User: A tryptophan sits on a strand of this phytanoyl-CoA dioxygenase from an unclassified Oleiphilus, and an 85-residue minibinder is modelled against it. What else makes up the site?

Target: MSNKYDKYKKKKFWKEMLPALSISGTENKVIPESKYFDLELNRSTLVAEGYQEFPEVLSNKEVTKLRDGIIALHKNQMLPVFCMLFDEYWQCVAKFQKLLVNVLGAEALMLPDFWAWHVDPKKSESGWGPHRDKLSNTLTHDGMPKSLTMWIALSDATPKNGCMYMVPADQDPYYLSFDTKDVPTDMQSVRALPAKAGTAFIWNQRVFHWGGKSQKTSVSPRISIAFEFQRGDIAPYNEPLLPLQLFPDFETRLRLVGKQILQYRHMYGFSDDLTSLAQSFFKTSG

Starting binder: MDYEDQKVIILNLGGGEIEPVFLEEVIPFYEELKKEGKYPKLVKQLEEHIKKIKKSPPDIAYSVTPDEEDIEVVKSFLKALEEAR

In silico complex, binder last:
């Protein structure tokens, strides 16, 4: 008799749910440099404001494939984060390698702290509330990031469906006040980050930001994914650290997704069944 | 980017309560307050921010942090707005 979680541990289950996507299980896949996005880092803007926008980096075809994967997961009552079982999301991250090396250095590594959102206006859902991704000093001496968040819109993100907002670094009186949870009380300038699908943002993990509340009048959900990275020459902020070009095998992807579900369960109040499923991924071989 | 109809003012109520409100929703509130004459500091804050936002691209938002005496009328506005949606 199979245990009730065994079906979720098989590639076939996921491939049948999302037939347009792939689970090859190939580790160590190398993306040719010809496929890397050629994105111009504006270092002075990144230091001064803490973030940079890259409009419409993903093609319509790539956006549609990734967005529809998350929609299909949502329709099947699976969390958006299960998208990281599929090759196409790892392939998307790998295309940013040139940008990530320019920001974080040649030994840049991916943190396991990925997540994905389907912010449903019909339920008046919102993105995450006001915060900084790290409380500690995540800046080099010249103000560049030691660690970085990359956020990608897979649907249009607008104020009505809960786009991101942030306080630019040079407008934040608490930007350099490490190891405190102080909320800026005098925010002179706030940036809304509306975005066409396929737009990527990067931000230094000190930037104060939040996801807006969606409004019931919106006809479309806000669908997005985010990834975190760090310099390779500093202590890990979390483990495991992943090479930027590593496409983990299916069992490893299950453990990584399970880890993320457990990590954020207190924020979302996940059911006992979902928690047990995630634990089963983490304990599959021992 | 074509979000001119979605420009927002950020109402910062303290304690991590940060509420984006559409410019089109704020203007009638501002005009009513101005007509009443009771809230001169808030009226001035809103007037200044409305002027800035009208001249700004839609990705630029500004926060208004009402003085303590004005917080309750702002909360009442936000409640009425939520009920109307």
């Amino acid at each position: 008799m199979s245990n009730k979680y065994d079906k979720y541990k098989k590639k076939k289950f996921w491939k049948e749910m999302l037939p347009a996507l792939s689970i090859s299980g190939t580790e160590n896949k190398v993306i040719p440099e010809s496929k890397y996005f050629d994105l111009e880092l504006n270092r002075s803007t990144l230091v001064a404001e803490g973030y940079q926008e890259f409009p419409e980096v993903l093609s319509n075809k790539e956006v549609t494939k990734l967005r529809d994967g998350i929609i299909a997961l949502h329709k099947n009552q699976m969390l958006p984060v299960f998208c990281m079982l599929f090759d196409e999301y790892w392939q998307c991250v790998a295309k940013f390698q040139k940008l990530l090396v320019n920001v974080l250095g040649a030994e840049a590594l991916m943190l396991p702290d990925f997540w994905a959102w389907h912010v449903d206006p019909k339920k008046s859902e919102s993105g995450w509330g006001p915060h900084r991704d790290k409380l500690s000093n995540t800046l080099t001496h010249d103000g560049m990031p030691k660690s970085l968040t990359m956020w990608i819109a897979l649907s249009d993100a607008t104020p009505k469906n809960g786009c991101m907002y942030m306080v630019p670094a040079d407008q934040d009186p608490y930007y350099l006040s490490f190891d405190t949870k102080d909320v800026p009380t005098d925010m002179q300038s706030v940036r809304a980050l509306p975005a066409k699908a396929g737009t990527a943002f990067i931000w230094n993990q000190r930037v104060f930001h939040w996801g807006g509340k969606s409004q019931k009048t919106s006809v479309s959900p806000r669908i997005s994914i985010a990834f975190e990275f760090q310099r390779g020459d500093i202590a890990p902020y979390n483990e495991p650290l992943l090479p930027l070009q590593l496409f983990p095998d299916f069992e490893t992807r299950l453990r990584l997704v399970g880890k993320q579900i457990l990590q954020y369960r207190h924020m979302y109040g996940f059911s006992d069944d979902l928690t047990s499923l995630a634990q089963s991924f983490f304990k599959t071989s021992g | 980017m074509d979000y001119e109809d979605q420009k927002v003012i950020i109402l910062n109520l303290g304690g991590g309560e940060i509420e984006p409100v559409f410019l089109e929703e704020v203007i009638p509130f501002y005009e009513e307050l101005k007509k009443e004459g009771k809230y001169p500091k808030l009226v001035k804050q809103l007037e200044e921010h409305i002027k800035k936002i009208k001249k700004s691209p839609p990705d630029i938002a500004y926060s208004v942090t009402p003085d303590e005496e004005d917080i309750e009328v702002v909360k009442s506005f936000l409640k009425a707005l939520e009920e109307a949606r």

Expert: That tryptophan, W210, and Y165 are the target's strand residues here. Loops supply the rest, including nonpolar P130, M187 and V190 and charged K160 and K213. All structures and effects described here come from computation, and none is confirmed by experiment.

User: What does P20->E do in the binder's second strand?

Expert: P20 rests against the target's Y165. The mutant is predicted to bind far better and becomes the running best. Glutamate keeps that contact and adds hydrogen bonds to W210 and the backbone of K213, although the binder's Y3 loses its bond to the target's A195 backbone. The carboxylate probably reaches NH donors that proline's side chain cannot use.

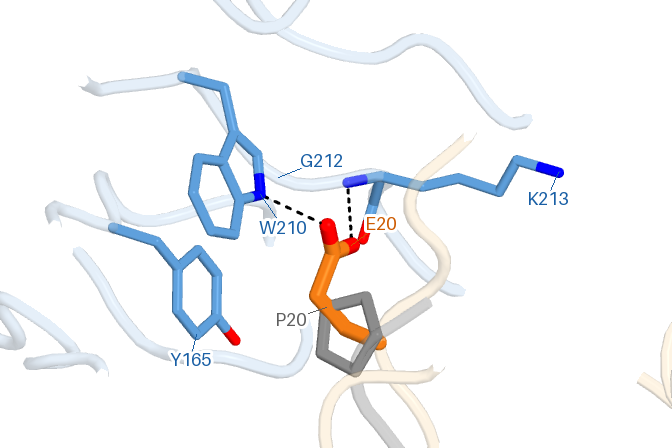
P20->E beside the target's Y165, W210 and K213, with the old side chain gray, the new one orange and target residues blue. Throughout, dashed lines are the polar contacts of just the one model drawn; some don't hold up in repeat predictions, and the text doesn't count them.

User: And Q6->Y?

Expert: The binder's loop residue Q6 lies against the target's P159 and K160, hydrogen bonding to T158 and the K160 backbone. Tyrosine is predicted to impair binding, so Q6 stays. Only the P159 contact survives, suggesting that a rigid ring cannot meet this loop's polar groups as the flexible amide does.

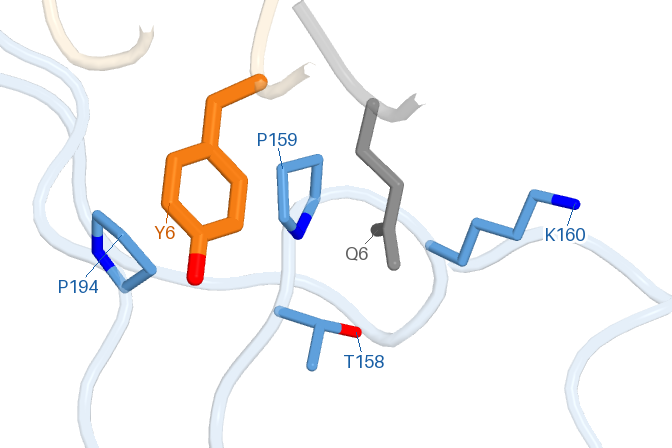
Q6->Y with the target's T158, P159 and K160.

User: How about E20->Q/R85->L?

Expert: E20 bonds to W210 and K213, while the binder's terminal R85 packs and hydrogen bonds with the target's Q215. By the model, this mutant is less likely to bind. Q20 keeps only Y165 and L85 just grazes Q215 and K216, though the binder's E25 picks up a bond to Q215. Both mutations give up hydrogen bonds, so either could be responsible.

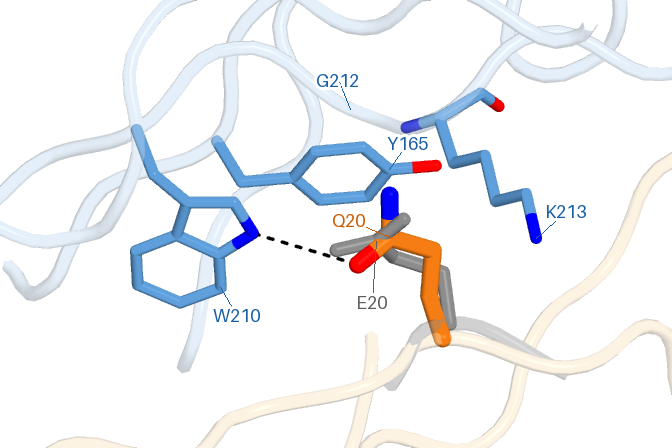
E20->Q with the target's Y165, W210 and K213.

User: What happens with D5->N/I10->Q?

Expert: The binder's loop residue D5 only brushes the target's K160, whereas I10, in the first strand, sits against Y165, V190 and W210. Binding is predicted to be far worse, and the binder cannot be placed reliably. Putting an amide into that hydrophobic patch is the likelier cause, but the mutations are not separated.

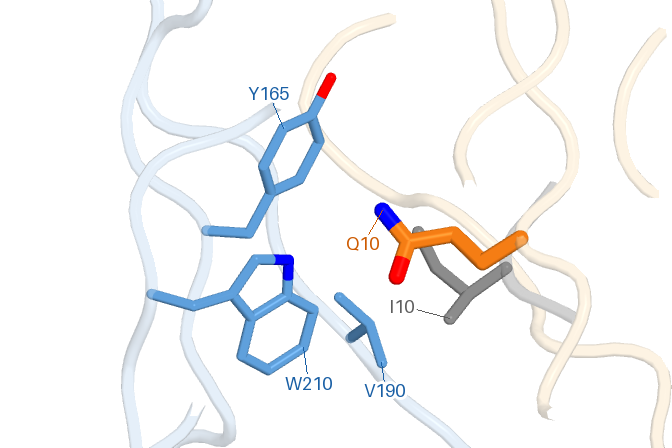
I10->Q with the target's Y165, V190 and W210.

User: What about E20->T?

Expert: This replaces the glutamate touching Y165, W210 and K213, and it is predicted to destabilize the complex. Threonine still meets Y165 but seems too short for the hydrogen bonds. Elsewhere, the binder's D5 gains a salt bridge to K160, while its R85 comes close to the similarly charged K213.

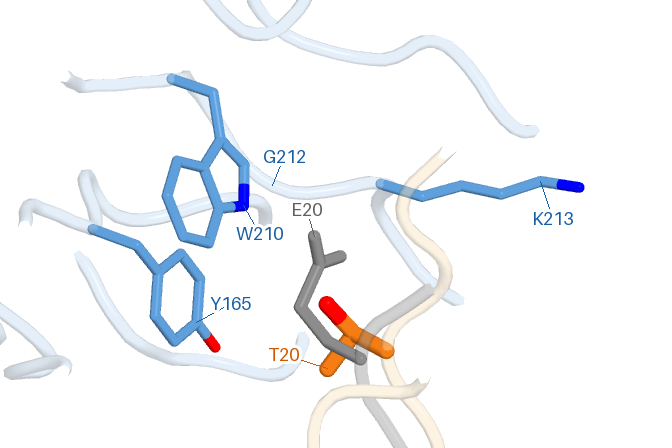
E20->T with the target's Y165, W210 and K213.

User: How does G16->L fare?

Expert: G16, in a binder loop, has only glancing contact with the target's P130 and V183. Predicted binding is essentially unchanged, and glycine stays. Leucine packs against both residues and F208, so added nonpolar contact does not automatically help. Its benefit may be offset by losing glycine's backbone freedom.

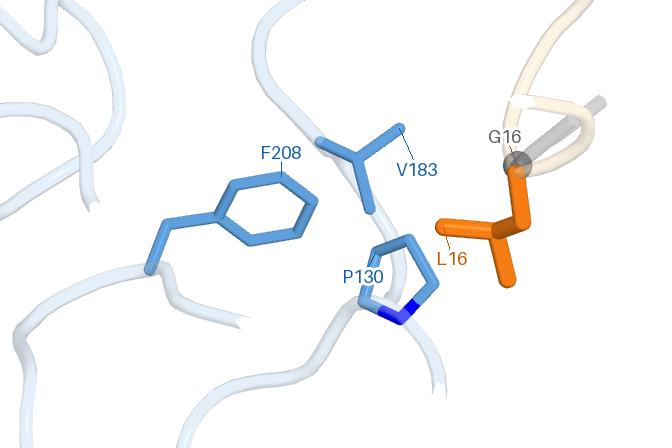
G16->L with the target's P130, V183 and F208.

User: And Q6->E/S63->W?

Expert: Q6 bonds to T158 and K160, and S63, in the binder's third strand, leans on the target's M187. The model makes this pair far less likely to bind. E6 keeps the K160 backbone bond but loses T158. W63 spreads over T185, M187 and V190, while the binder's N12 and I18 lose M187. The indole may crowd out its neighbors, though E6 could share the blame.

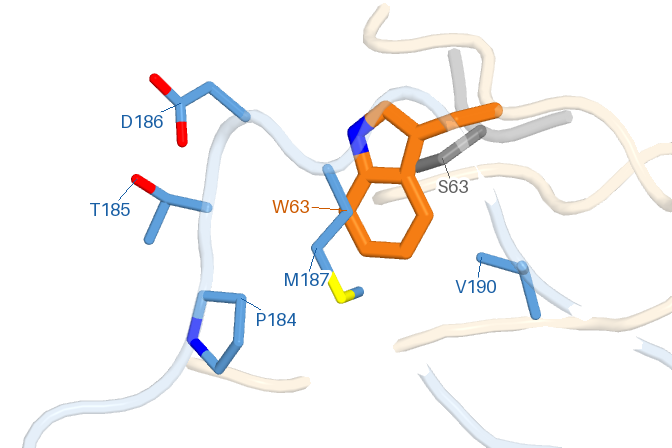
S63->W with the target's T185, M187 and V190.

User: What does G16->E/E20->D do?

Expert: G16 skims P130 and V183, and E20 engages Y165, W210 and K213. The mutant is predicted to bind much worse. E16 hardly meets P130, and D20 holds Y165 and the K213 backbone but misses W210. Aspartate's shorter reach may matter, as may a new charge beside a nonpolar patch.

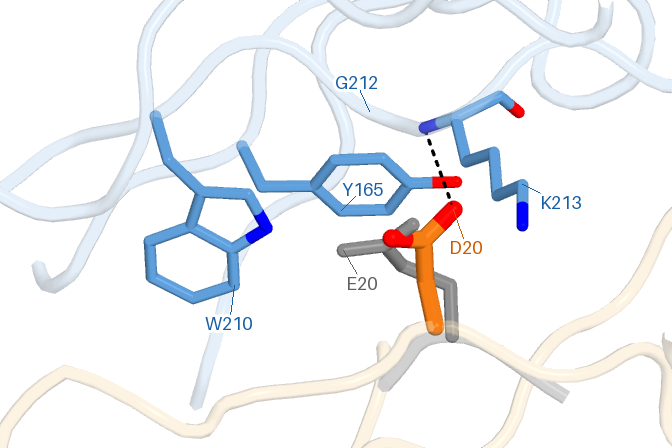
E20->D with the target's Y165, W210 and K213.

User: How about E20->L/A61->E?

Expert: Besides the glutamate bonded to W210 and K213, this changes the binder's loop residue A61, which touches the target's V190 and pairs with its backbone. The combination is predicted to destabilize the complex severely, leaving no trustworthy pose. Leucine's side chain cannot hydrogen bond, and E61 would put charge against a valine, so both are plausible causes.

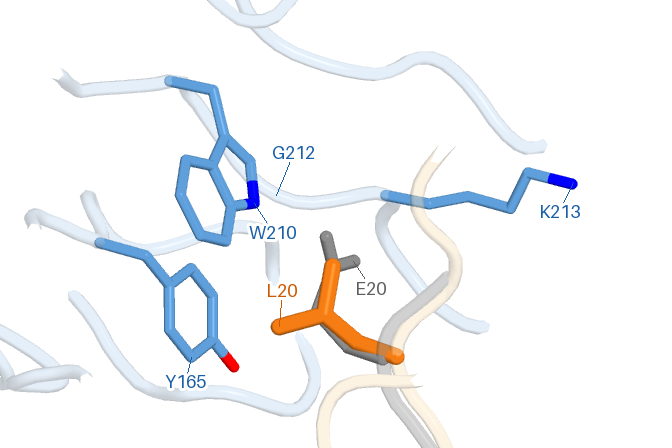
E20->L laid onto the earlier design's pose, with the target's Y165, W210 and K213.

User: What about Y3->F?

Expert: Y3, in the binder's opening loop, rests on the target's P194. The model finds binding about equally likely, and tyrosine is retained. Phenylalanine makes the same contact, and the binder's N12 gains a bond to the T185 backbone. The hydroxyl appears dispensable here.

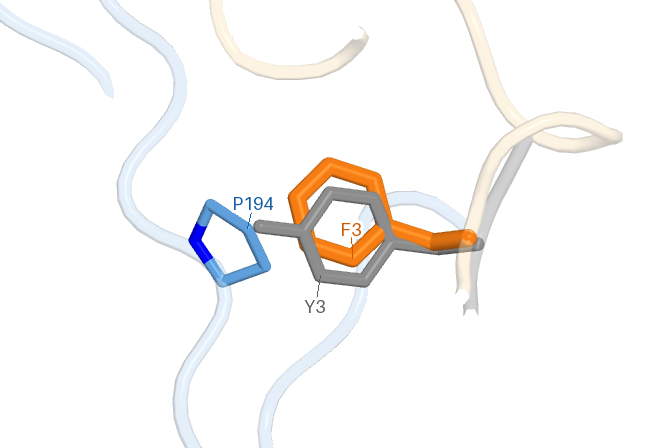
Y3->F with the target's P194.

User: And E20->D alone?

Expert: The glutamate again starts against Y165, bonded to W210 and K213. Shortening it is predicted to impair binding greatly. Aspartate keeps only Y165, and this mutation is enough for a large loss without G16->E. It may strand a charge short of its partners, which would explain why it costs more than neutral threonine.

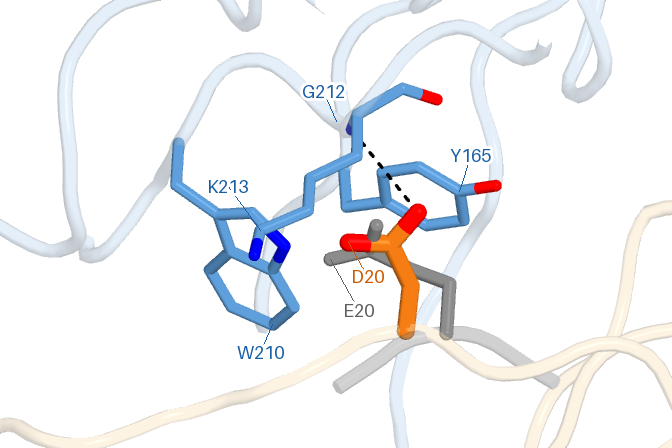
E20->D as a single mutation, with the target's Y165, W210 and K213.

User: What does L11->F/A61->V do?

Expert: L11, in the binder's first strand, has no lasting target contact, and A61 packs and pairs with V190. This mutant is predicted to stabilize the complex, and both mutations enter the running best. F11 also stays off the target, while V61 keeps the backbone bond and touches Y165, V190 and A192. The binder's S63 gains a backbone bond to Q188, as its V8 and I10 leave Y165. Valine plausibly fills the space better, but F11 might help through the binder's fold.

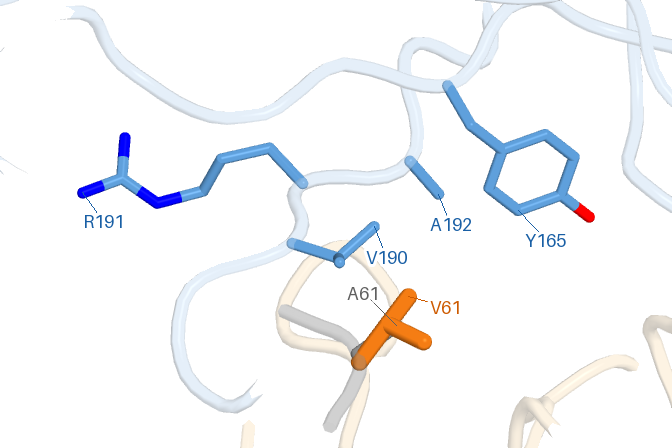
A61->V with the target's Y165, V190 and A192.

User: How does Q6->T/V61->L compare with that?

Expert: Q6 bonds to T158 and K160, and V61 nestles among Y165, V190 and A192. The mutant is much less likely to bind, by the model. T6 still touches P159 and K160 but makes no hydrogen bonds. L61 adds R191 yet loses the V190 backbone bond, and the binder's I10 leaves W210. Threonine may be too short, leucine too large, or both.

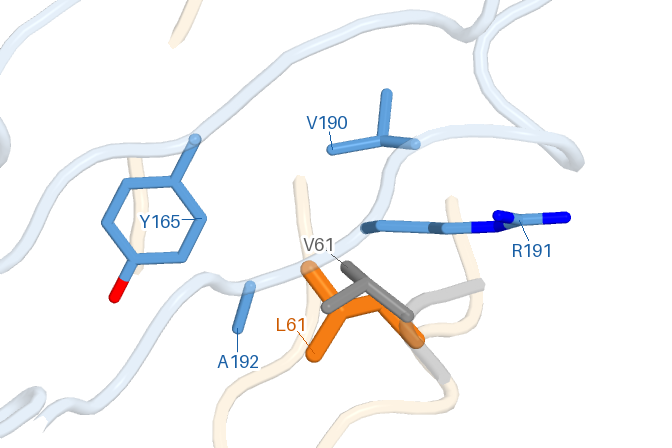
V61->L with the target's Y165, V190, R191 and A192.

User: And D5->S/E20->H?

Expert: D5 sits at the fringe of K160, while E20 contacts Y165, W210 and K213. The pair is predicted to bind worse. S5 makes no steady contact, and histidine keeps Y165 and the W210 bond but loses K213. The binder's Y3 and N12 gain bonds to the target's backbone, apparently without compensating. Reaching W210 may not suffice without a carboxylate, though D5->S could contribute.

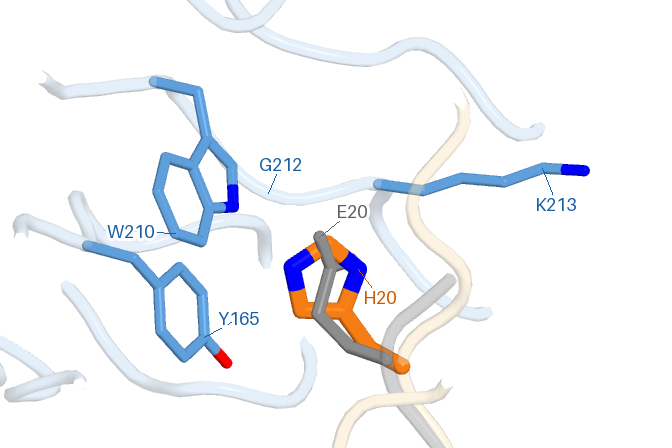
E20->H with the target's Y165, W210 and K213.

User: What about P58->K/S63->H?

Expert: The binder's loop residue P58 lightly touches A192, while S63 lies against M187 and hydrogen bonds with it and Q188. A large destabilization is predicted. K58 finds no steady partner, and H63 touches M187 and Q188 without bonding. The binder's D59 and V61 also lose their backbone bonds to A192 and V190. Histidine's bulk or the loss of proline's rigidity may shift this whole segment.

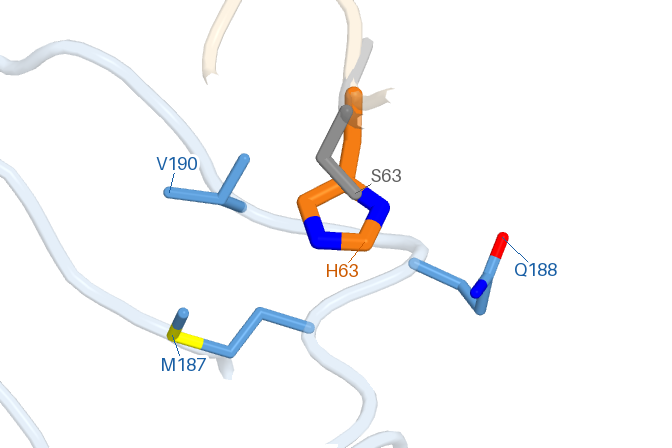
S63->H with the target's M187, Q188 and V190.

User: How does I18->W/F22->L fare?

Expert: Both lie in the binder's second strand, I18 against P130, M187 and W210, and F22 against P159, K160 and Q215. The pair is predicted to improve binding and joins the running best. W18 adds F208 to isoleucine's partners, while L22 gives up P159. The binder's Y3 and Q6 pack against T158, although I10 leaves W210 and E20 loses its K213 bond. The broad indole probably suits this hydrophobic patch, but its share cannot be separated from leucine's.

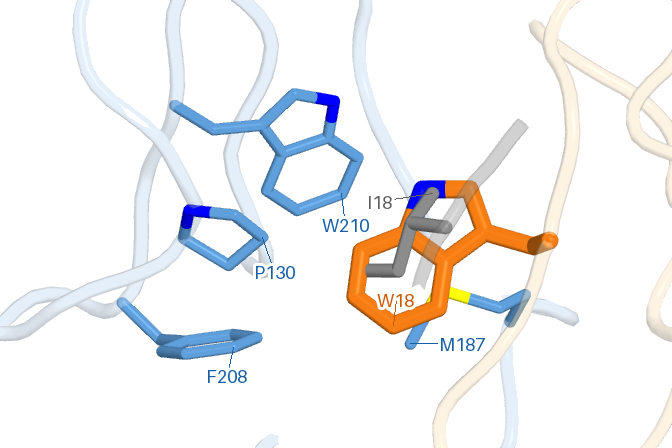
I18->W with the target's P130, M187, F208 and W210.

User: And D59->L/S63->N?

Expert: The binder's loop residue D59 pairs backbone to backbone with A192, and S63 touches M187 and Q188. This mutant is predicted to bind far worse and is not kept. L59 meets P194 but loses the backbone bond, while N63 keeps serine's partners. The lost pairing may matter, and the contacts do not show whether asparagine also hurts.

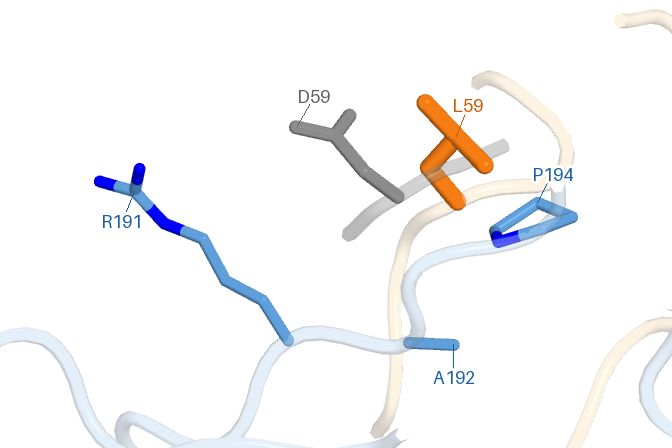
D59->L with the target's R191, A192 and P194.

User: Which design comes out best overall?

Expert: The one carrying L11->F/I18->W/P20->E/F22->L/A61->V. It is predicted to bind far better than the start, with a confidently modelled interface.

Final binder: MDYEDQKVIIFNLGGGEWEEVLLEEVIPFYEELKKEGKYPKLVKQLEEHIKKIKKSPPDIVYSVTPDEEDIEVVKSFLKALEEAR

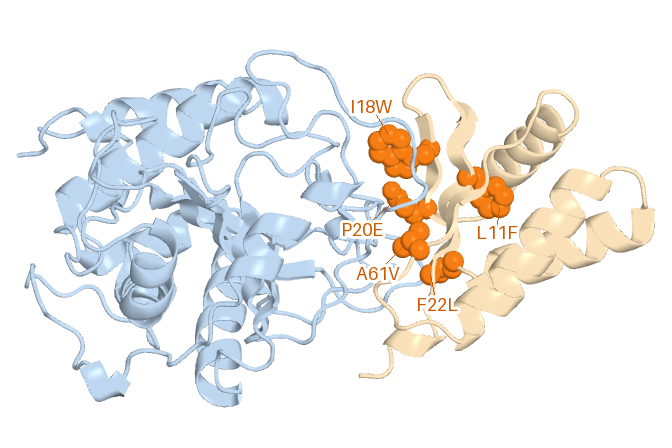
The whole final complex, with the target pale blue, the binder pale orange and side chains that differ from the start as orange spheres.

User: What does this target want from a binder?

Expert: Most clearly, the predictions favor glutamate at binder position 20, lying against the target's Y165 and long enough to hydrogen bond with W210. They also favor glutamine at 6 for the target's T158 and K160 backbone, and aspartate at 59, whose backbone pairs with A192.

Around these, the favored side chains are nonpolar: isoleucine at 10 by V190, tryptophan at 18 over P130, M187, F208 and W210, leucine at 22 by K160 and Q215, and valine at 61 by A192. Serine suits 63, beside M187 and Q188. Evidence for these and for 59 comes from paired mutations, so it is less certain.

The predictions argue against shortening or neutralizing E20 and against tyrosine at 6. More tentatively, they disfavor a polar residue at 10, a charge or anything larger than valine at 61, and enlarging S63.